# Fitting an antibody Fv to an Mrr-like N-terminal domain

This site asks a binder to cover exposed aromatic rings while accommodating the acidic and basic side chains around them. It is a mostly helical surface on the restriction system protein Mrr-like N-terminal domain-containing protein from Pseudomonadota.

Target sequence: MSVTRSDLTPWILTALNDLGGEAKIVTIAKHIWDKHENDLRSAGDLFYTWQYDMRWAAMKLRQSGKLAASDDTERGRWAIKK

Starting Fv: VH: QVQLQESGPGLVKPSETLSLTCTVSGGSISSRFVFWGWIRQPPGKGLEWIGSIEYKGYTLYNPSLKSRVTISVDTSKNQFSLKMNSMTAADTAVYYCARTLGPTDDDLFGPLSPSFGYWGQGTLVTVSS VL: QSALTQPPSVSGAPGQRVAISCTGSSAKVFEGTSVHWYQQLPRTAPKLLIYGDVFRHSGVPDRFSGSQSGTSASLVITGLQPEDEADYFCQSYVRSLSRNVFGTGTKVTVL

Structure prediction before any mutation:
């Protein structure tokens, strides 16, 4: 039940895998919403901030080597690092 | 273009309940990914966030006001509203309704928290006997 | 008091540069969040100027710029114009307090 902003990291990766490895940020957000709306609505303040917290989660994924650097993709798109 | 307009009484007696409505036009209140907020400003002073609501009814309140504030949404009327109980002279202020900017297609350099991109003109509420 | 503190006033002559600070009450105030800036002309509603620390909202002249570093954010107005005389507020969602906070406000006076 306790969804935190750290749960966004695996959700972003799942969304990207389902979307072919690269997608627009808004498309990733829609994928997360479509699968996790009820979880987010139960997450307290995260529900207010989650779509902005995705950017924090992306920074963490880049630091761990799982997302391509922002210079390696088109503006407004995230991609799994190959 | 989304427009917001506050309506309600300009005068409230001490201890009574304030009731304000914000009517949204040029767009739908049922817009996903945005929040609709109430912010107030006492004359000559700064801005205070009261609370925000999204179209399915999730609310977030300023903890200092939470015990006497209720925000609600009526999607059929394209409106959201504020009730504030137990009004005192300290609650005299201009009351604004507002909407956040939604997320953008920007990359990692975009905003990391919500901002209020659309504001109503404000309505003065005076608390006086 | 507010978690976001601004100087009460700043002034400058037309054409000059003024800077407005927005200082967090602790190092945690700006963690994982962005600072937004609003202009409020006399007897009008606030208007979004800068969002996400640095991005100008639609229609905002490039003489307005924003930045954020450490425990402070800054709004800079270059080429100061008479119509810039207004109140300016910073705002952020402060995660440690779980709430939206507006700064204390700064009156800009054009001399």
């Amino acid at each position: 039940m306790s969804v935190t902003r750290s749960d966004l990291t695996p959700w972003i990766l799942t969304a990207l895998n389902d979307l072919g490895g690269e997608a627009k940020i808004v498309t990733i957000a829609k994928h997360i919403w479509d699968k996790h709306e009820n979880d987010l609505r139960s997450a307290g303040d995260l529900f207010y901030t989650w779509q902005y917290d995705m950017r924090w989660a992306a920074m963490k994924l880049r630091q761990s080597g799982k997302l391509a650097a922002s210079d390696d993709t088109e503006r407004g798109r995230w991609a799994i690092k190959k | 273009q989304v427009q917001l307009q506050e309506s309600g009484p300009g005068l409230v007696k001490p201890s009574e309940t304030l009731s304000l409505t914000c009517t949204v036009s040029g767009g739908s209140i049922s817009s996903r990914f945005v929040f609709w907020g109430w912010i107030r400003q006492p004359p000559g002073k700064g801005l205070e966030w009261i609370g925000s609501i999204e179209y399915k009814g999730y609310t977030l309140y300023n903890p200092s006001l939470k015990s006497r504030v209720t925000i609600s949404v009526d999607t059929s009327k394209n409106q959201f509203s504020l009730k504030m109980n137990s009004m005192t002279a300290a609650d005299t202020a201009v009351y604004y309704c507002a909407r956040t900017l939604g997320p953008t297609d920007d990359d990692l350099f975009g905003p990391l928290s919500p901002s209020f991109g659309y504001w109503g003109q404000g309505t003065l509420v005076t608390v006086s006997s | 008091q507010s978690a976001l503190t601004q100087p009460p006033s700043v002034s400058g002559a037309p054409g000059q540069r003024v800077a407005i600070s927005c200082t967090g009450s602790s190092a945690k105030v700006f963690e994982g969040t962005s600072v937004h800036w609003y202009q409020q002309l006399p007897r009008t509603a606030p208007k979004l100027l800068i969002y996400g620390d640095v991005f100008r909202h639609s229609g905002v002249p490039d003489r307005f710029s924003g930045s954020q570093s450490g425990t402070s954010a800054s709004l800079v107005i270059t080429g100061l114009q008479p119509e810039d005389e207004a109140d300016y507020f910073c705002q952020s969602y402060v995660r440690s307090l779980s709430r939206n906070v507006f700064g204390t406000g700064t009156k800009v006076t054009v001399l």

All structures and binding effects here are computed predictions, not laboratory measurements. Binder residues are labelled VH or VL and numbered sequentially along each chain. The starting Fv is the current lead until a design improves on it.

## The VH loops and VL CDR3

The first design is VH p.Tyr55Arg + p.Gly110Ala + p.Leu112Pro. The original residues only graze the target: VH Tyr55 at target Trp33 and Arg41, VH Gly110 at target Arg55, and VH Leu112 at target Tyr52, Arg55 and Trp56. Of the two, this variant and the current lead, the better predicted binder is the lead. The variant has no reliable pose. Losing a glycine and adding a proline may restrict CDR3, but no single replacement can be blamed.

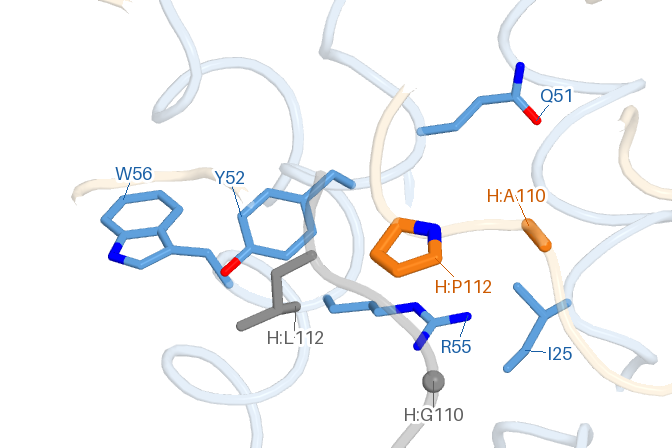
VH p.Leu112Pro + p.Gly110Ala near target Tyr52, Arg55 and Trp56, with old side chains gray, new ones orange and target residues blue. Only one of the repeated predictions is pictured each time, with dashes for its possible hydrogen bonds; the text goes by what most predictions agree on, which may be fewer bonds.

VL p.Asn100Asp alters a CDR3 amide that hydrogen-bonds to target Tyr48 and lies against it. The variant is predicted to bind more strongly, and it becomes the current lead. Aspartate keeps both interactions, and VH Phe33 gains contact with target Ala29. A carboxylate may be the better acceptor for the tyrosine hydroxyl.

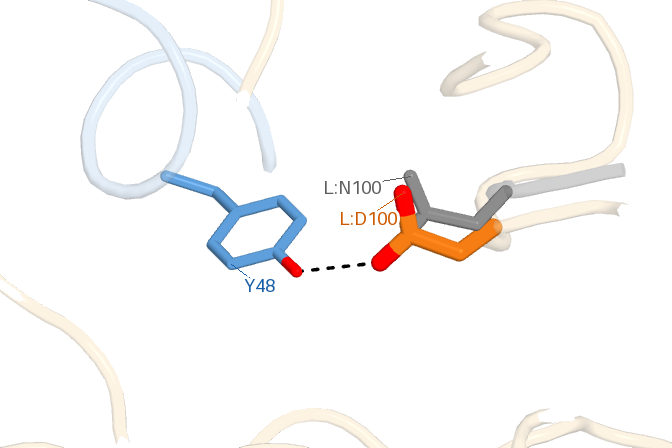
VL p.Asn100Asp beside target Tyr48.

VH p.Glu54Leu changes a CDR2 residue that forms a salt bridge with target Arg41 and rests on Phe47. Against the current lead, the variant is predicted to bind far more weakly. It cannot be placed with confidence, plausibly because leucine offers the arginine no countercharge.

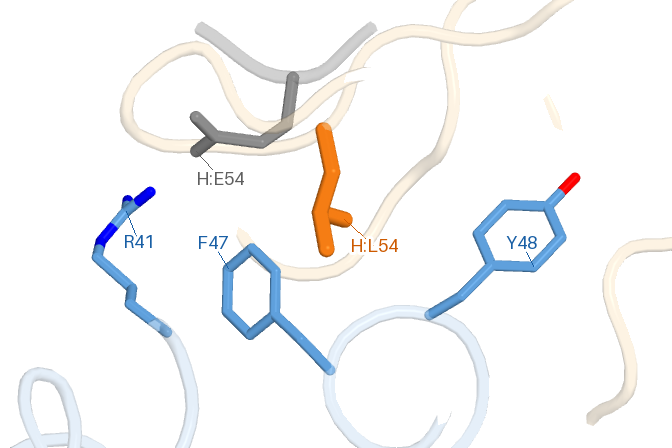
VH p.Glu54Leu laid onto the earlier pose, with target Arg41, Phe47 and Tyr48.

Next is VH p.Phe33Tyr + VH p.Pro111Val + VL p.Tyr93Gln. VH Phe33 nestles among target Ala29, Lys30, Trp33, Trp50 and Gln51, and VH Pro111 meets target Tyr52. VL Tyr93 hydrogen-bonds to target Asp45 and contacts Tyr48 and Thr49. The better modelled binder is the current lead, by a wide margin. No dependable complex emerges for the variant. Disturbing well-packed aromatics on both chains could explain this, though their effects cannot be separated.

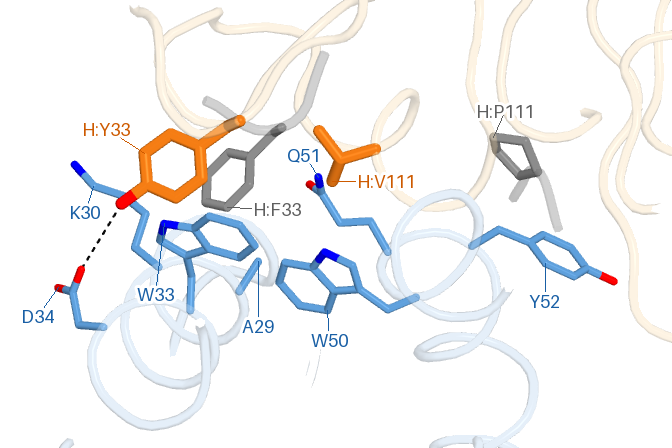
VH p.Phe33Tyr + p.Pro111Val with target Trp33, Trp50, Gln51 and Tyr52.

VH p.Tyr55Asp + p.Leu60Ile + p.Asp107Gln spans CDR2 and CDR3. VH Leu60 sits against target Tyr48, while VH Tyr55 brushes target Trp33 and Arg41, and VH Asp107 brushes target Arg75. The variant is expected to show much weaker binding than the current lead. The pose is uncertain, so contacts cannot identify the cause.

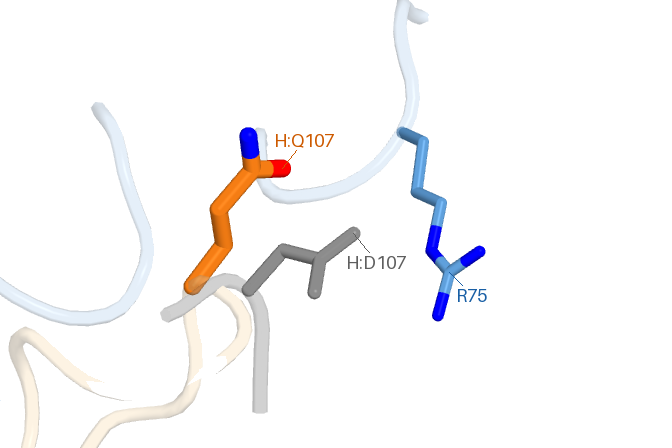
VH p.Asp107Gln overlaid on the earlier pose near target Arg75.

In VH p.Val34Thr + p.Ser52Ala + p.Ser113Arg, the most engaged original residue is VH Ser52, which touches and hydrogen-bonds to target Tyr48. VH Val34 and VH Ser113 just reach target Gln51 and Tyr52, respectively. Compared with the current lead, computed binding is far weaker, and no convincing pose is found. Loss of the hydroxyl facing target Tyr48 is one possible cause, and the bulky new arginine is another.

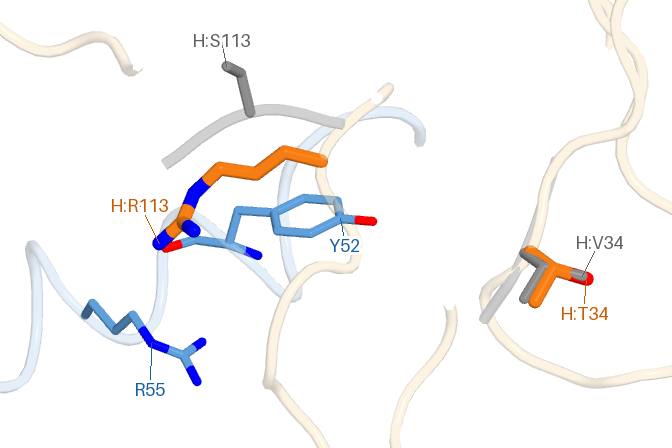
VH p.Ser113Arg + p.Val34Thr overlaid on the earlier pose, with target Tyr52 and Arg55.

## Around target Phe47 and Tyr48, and along VH CDR3

VH p.Tyr58Trp changes a CDR2 ring that lies on target Phe47 and hydrogen-bonds to the backbone of target Gly44. Of the two, the variant is by far the better predicted binder, and it becomes the current lead. Tryptophan gives up the hydrogen bond but covers both target Phe47 and Tyr48. The broader aromatic contact probably outweighs that loss.

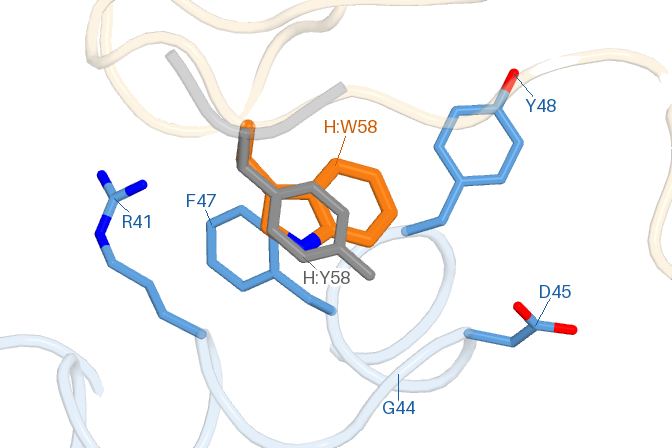
VH p.Tyr58Trp with target Gly44, Phe47 and Tyr48.

VH p.Ser115Gly removes a CDR3 side chain with no persistent target contact. Predicted binding is on par with the current lead, which stays. Glycine makes no lasting contact either. VH Arg32 is no longer close to the like charge of target Lys30, with no evident benefit.

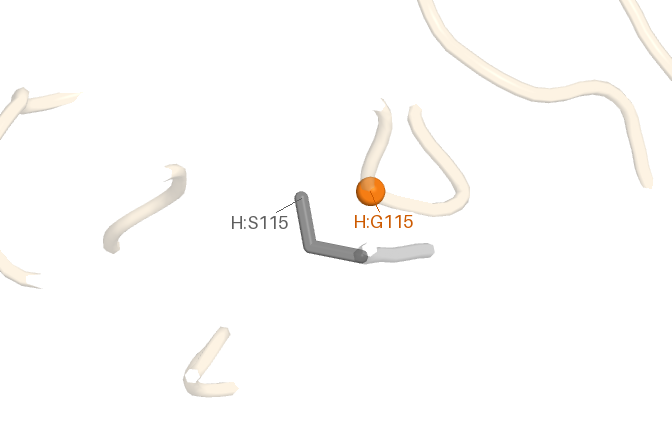
VH p.Ser115Gly, with no target residue near enough to draw.

The next design is VH p.Glu54Asp + VH p.Ser113Asp + VL p.Gly32Asp. VH Glu54 engages target Arg41 and Phe47, VH Ser113 skims target Tyr52, and VL Gly32 in CDR1 has no steady partner. Versus the current lead, the variant is predicted to bind tighter, so all three replacements carry forward. VH Asp54 preserves the salt bridge and packing, VH Asp113 settles against target Tyr52, and VL Asp32 forms a salt bridge with target Arg5. The close approach of the charges on VH Arg32 and target Lys30 also disappears. The new ion pair is an attractive explanation, but nothing isolates it.

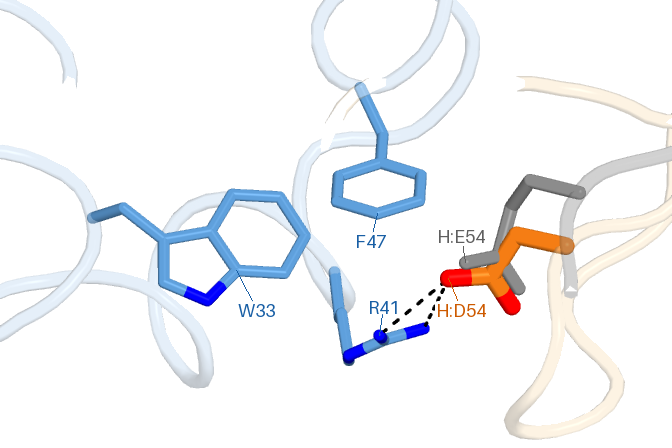
VH p.Glu54Asp with target Trp33, Arg41 and Phe47.

In VH p.Leu60Trp + p.Pro103His + p.Asp105Glu, the original leucine contacts target Tyr48, the proline contacts target Val26, and the aspartate has no regular partner. Between this design and the current lead, the prediction strongly favors the lead. The variant lacks a trustworthy pose. Tryptophan might crowd target Tyr48, or losing proline might reshape CDR3.

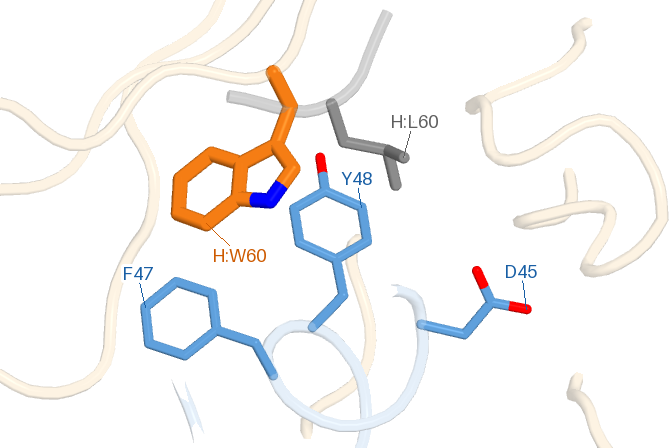
VH p.Leu60Trp with target Asp45, Phe47 and Tyr48.

VH p.Leu108Asp replaces a CDR3 residue that has no stable target contact in the current lead. Binding is expected to be about the same, and the replacement is not kept. A hydrogen bond to target Gly76 appears, but it joins backbone to backbone, so the new carboxylate seems to add little.

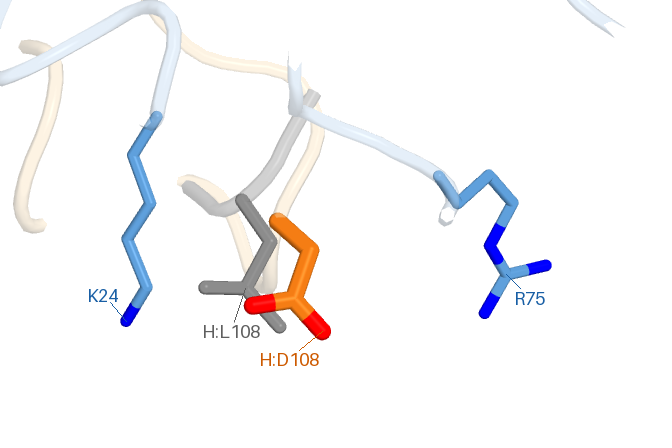
VH p.Leu108Asp near target Lys24 and Arg75.

## VL CDR3 beside target Asp53

VL p.Arg95Tyr replaces an arginine that forms a salt bridge with target Asp53 while sitting near the positive charge of target Arg5. Set against the current lead, the variant is predicted to bind more weakly. Tyrosine hydrogen-bonds to target Thr49 and Asp53 and leans on Thr49. These neutral contacts apparently do not repay the lost salt bridge, even with the repulsion removed.

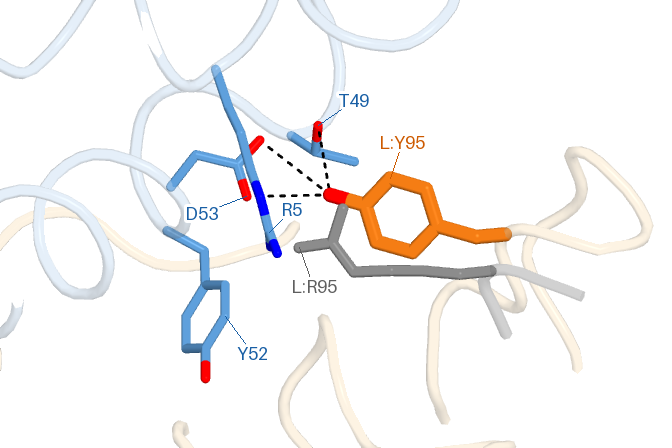
VL p.Arg95Tyr with target Arg5, Thr49 and Asp53.

## The aromatics of VH CDR1 and CDR2

VH p.Trp58Tyr restores the starting residue where tryptophan spans target Phe47 and Tyr48. Of the two, the current lead is much the better computed binder. Tyrosine regains the hydrogen bond to target Gly44 but loses Tyr48, while VL Arg95 picks up target Thr49. The reversal supports the inference that ring coverage matters more here than that hydrogen bond.

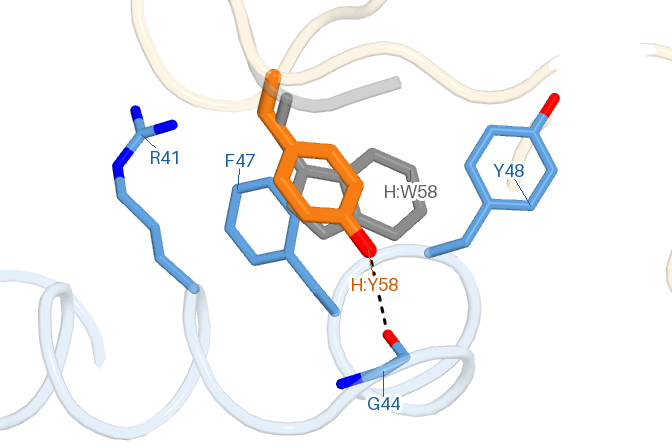
VH p.Trp58Tyr with target Gly44, Phe47 and Tyr48.

VH p.Phe33Thr changes the CDR1 residue lodged among target Ala29, Lys30, Trp33, Trp50 and Gln51. The variant is expected to bind far more weakly than the current lead. Threonine retains only the contact with target Trp33 and the backbone hydrogen bond to Gln51. Elsewhere, VL Ser98 loses its hydrogen bond to target Asp45, and the charge of VH Arg32 approaches target Lys30. Threonine is probably too small to reproduce the phenyl ring's fit.

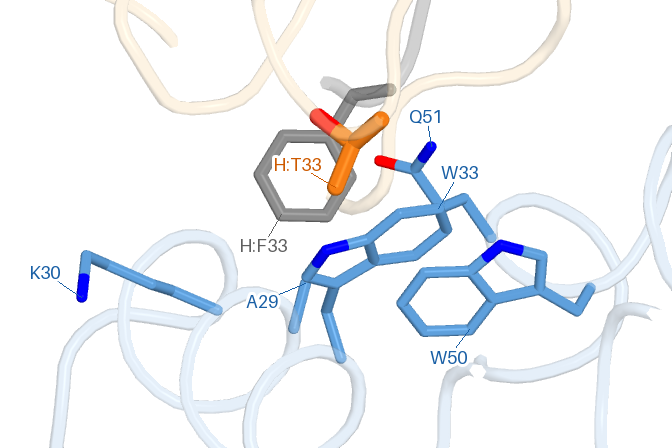
VH p.Phe33Thr among target Ala29, Lys30, Trp33, Trp50 and Gln51.

VH p.Tyr55Asn replaces a ring in light contact with target Trp33, Glu37 and Arg41. Relative to the current lead, modelled binding is weaker. Asparagine grazes only target Arg41, and VH Phe33 loses both its contact with target Ala29 and its backbone hydrogen bond to Gln51. Tyrosine may help seat the neighboring loop.

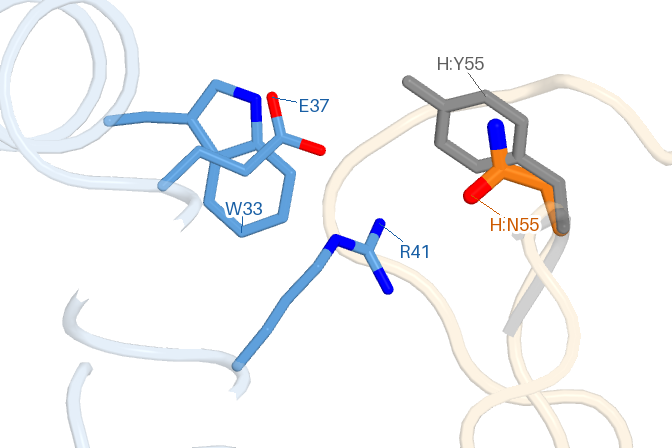
VH p.Tyr55Asn near target Trp33, Glu37 and Arg41.

VH p.Tyr55Trp puts a larger ring where tyrosine skims those same target residues. The better predicted binder of the pair is the current lead. Tryptophan also just reaches target Arg41 alone, suggesting that tyrosine's particular shape matters and aromaticity is not enough.

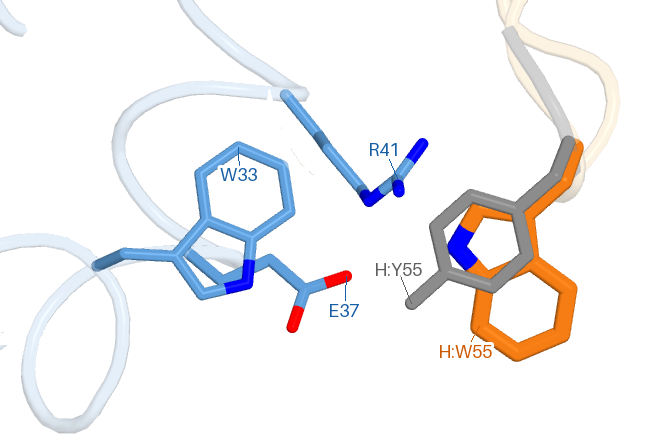
VH p.Tyr55Trp near target Trp33, Glu37 and Arg41.

## The whole interface

The best design overall carries VH p.Glu54Asp + p.Tyr58Trp + p.Ser113Asp and VL p.Gly32Asp + p.Asn100Asp. It is predicted to bind far better than the starting Fv, with a confidently modelled interface.

Final Fv: VH: QVQLQESGPGLVKPSETLSLTCTVSGGSISSRFVFWGWIRQPPGKGLEWIGSIDYKGWTLYNPSLKSRVTISVDTSKNQFSLKMNSMTAADTAVYYCARTLGPTDDDLFGPLDPSFGYWGQGTLVTVSS VL: QSALTQPPSVSGAPGQRVAISCTGSSAKVFEDTSVHWYQQLPRTAPKLLIYGDVFRHSGVPDRFSGSQSGTSASLVITGLQPEDEADYFCQSYVRSLSRDVFGTGTKVTVL

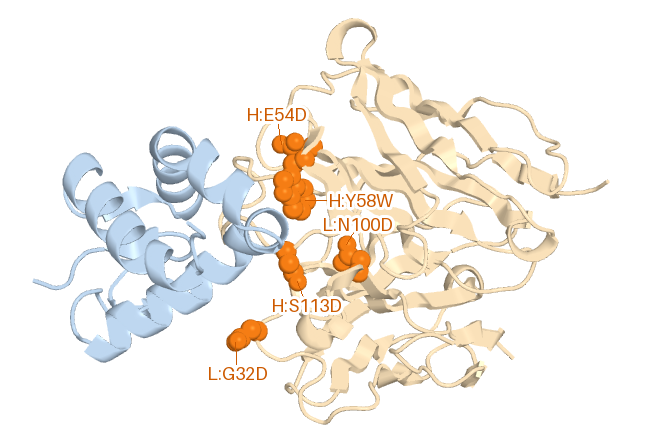
The final complex, with the target pale blue, the binder pale orange and side chains that differ from the start as orange spheres.

The predictions favor well-fitted aromatics: phenylalanine at VH 33 against target Trp33 and Trp50, tryptophan at VH 58 across target Phe47 and Tyr48, and tyrosine at VH 55 despite its light contacts. For hydrogen bonding to target Tyr48, they favor aspartate at VL 100. VH Ser52, VH Leu60 and VL Tyr93 also surround that ring and look worth keeping, though they are changed only in combinations.

Around this core, the predictions favor complementary charges: an acid at VH 54 for target Arg41, arginine at VL 95 for target Asp53, and possibly aspartate at VL 32 for target Arg5. The replacements tried at VH 108 and VH 115 make little predicted difference. The models argue against shrinking the core aromatics, trading ring coverage for a hydrogen bond, and replacing a salt bridge with neutral contacts.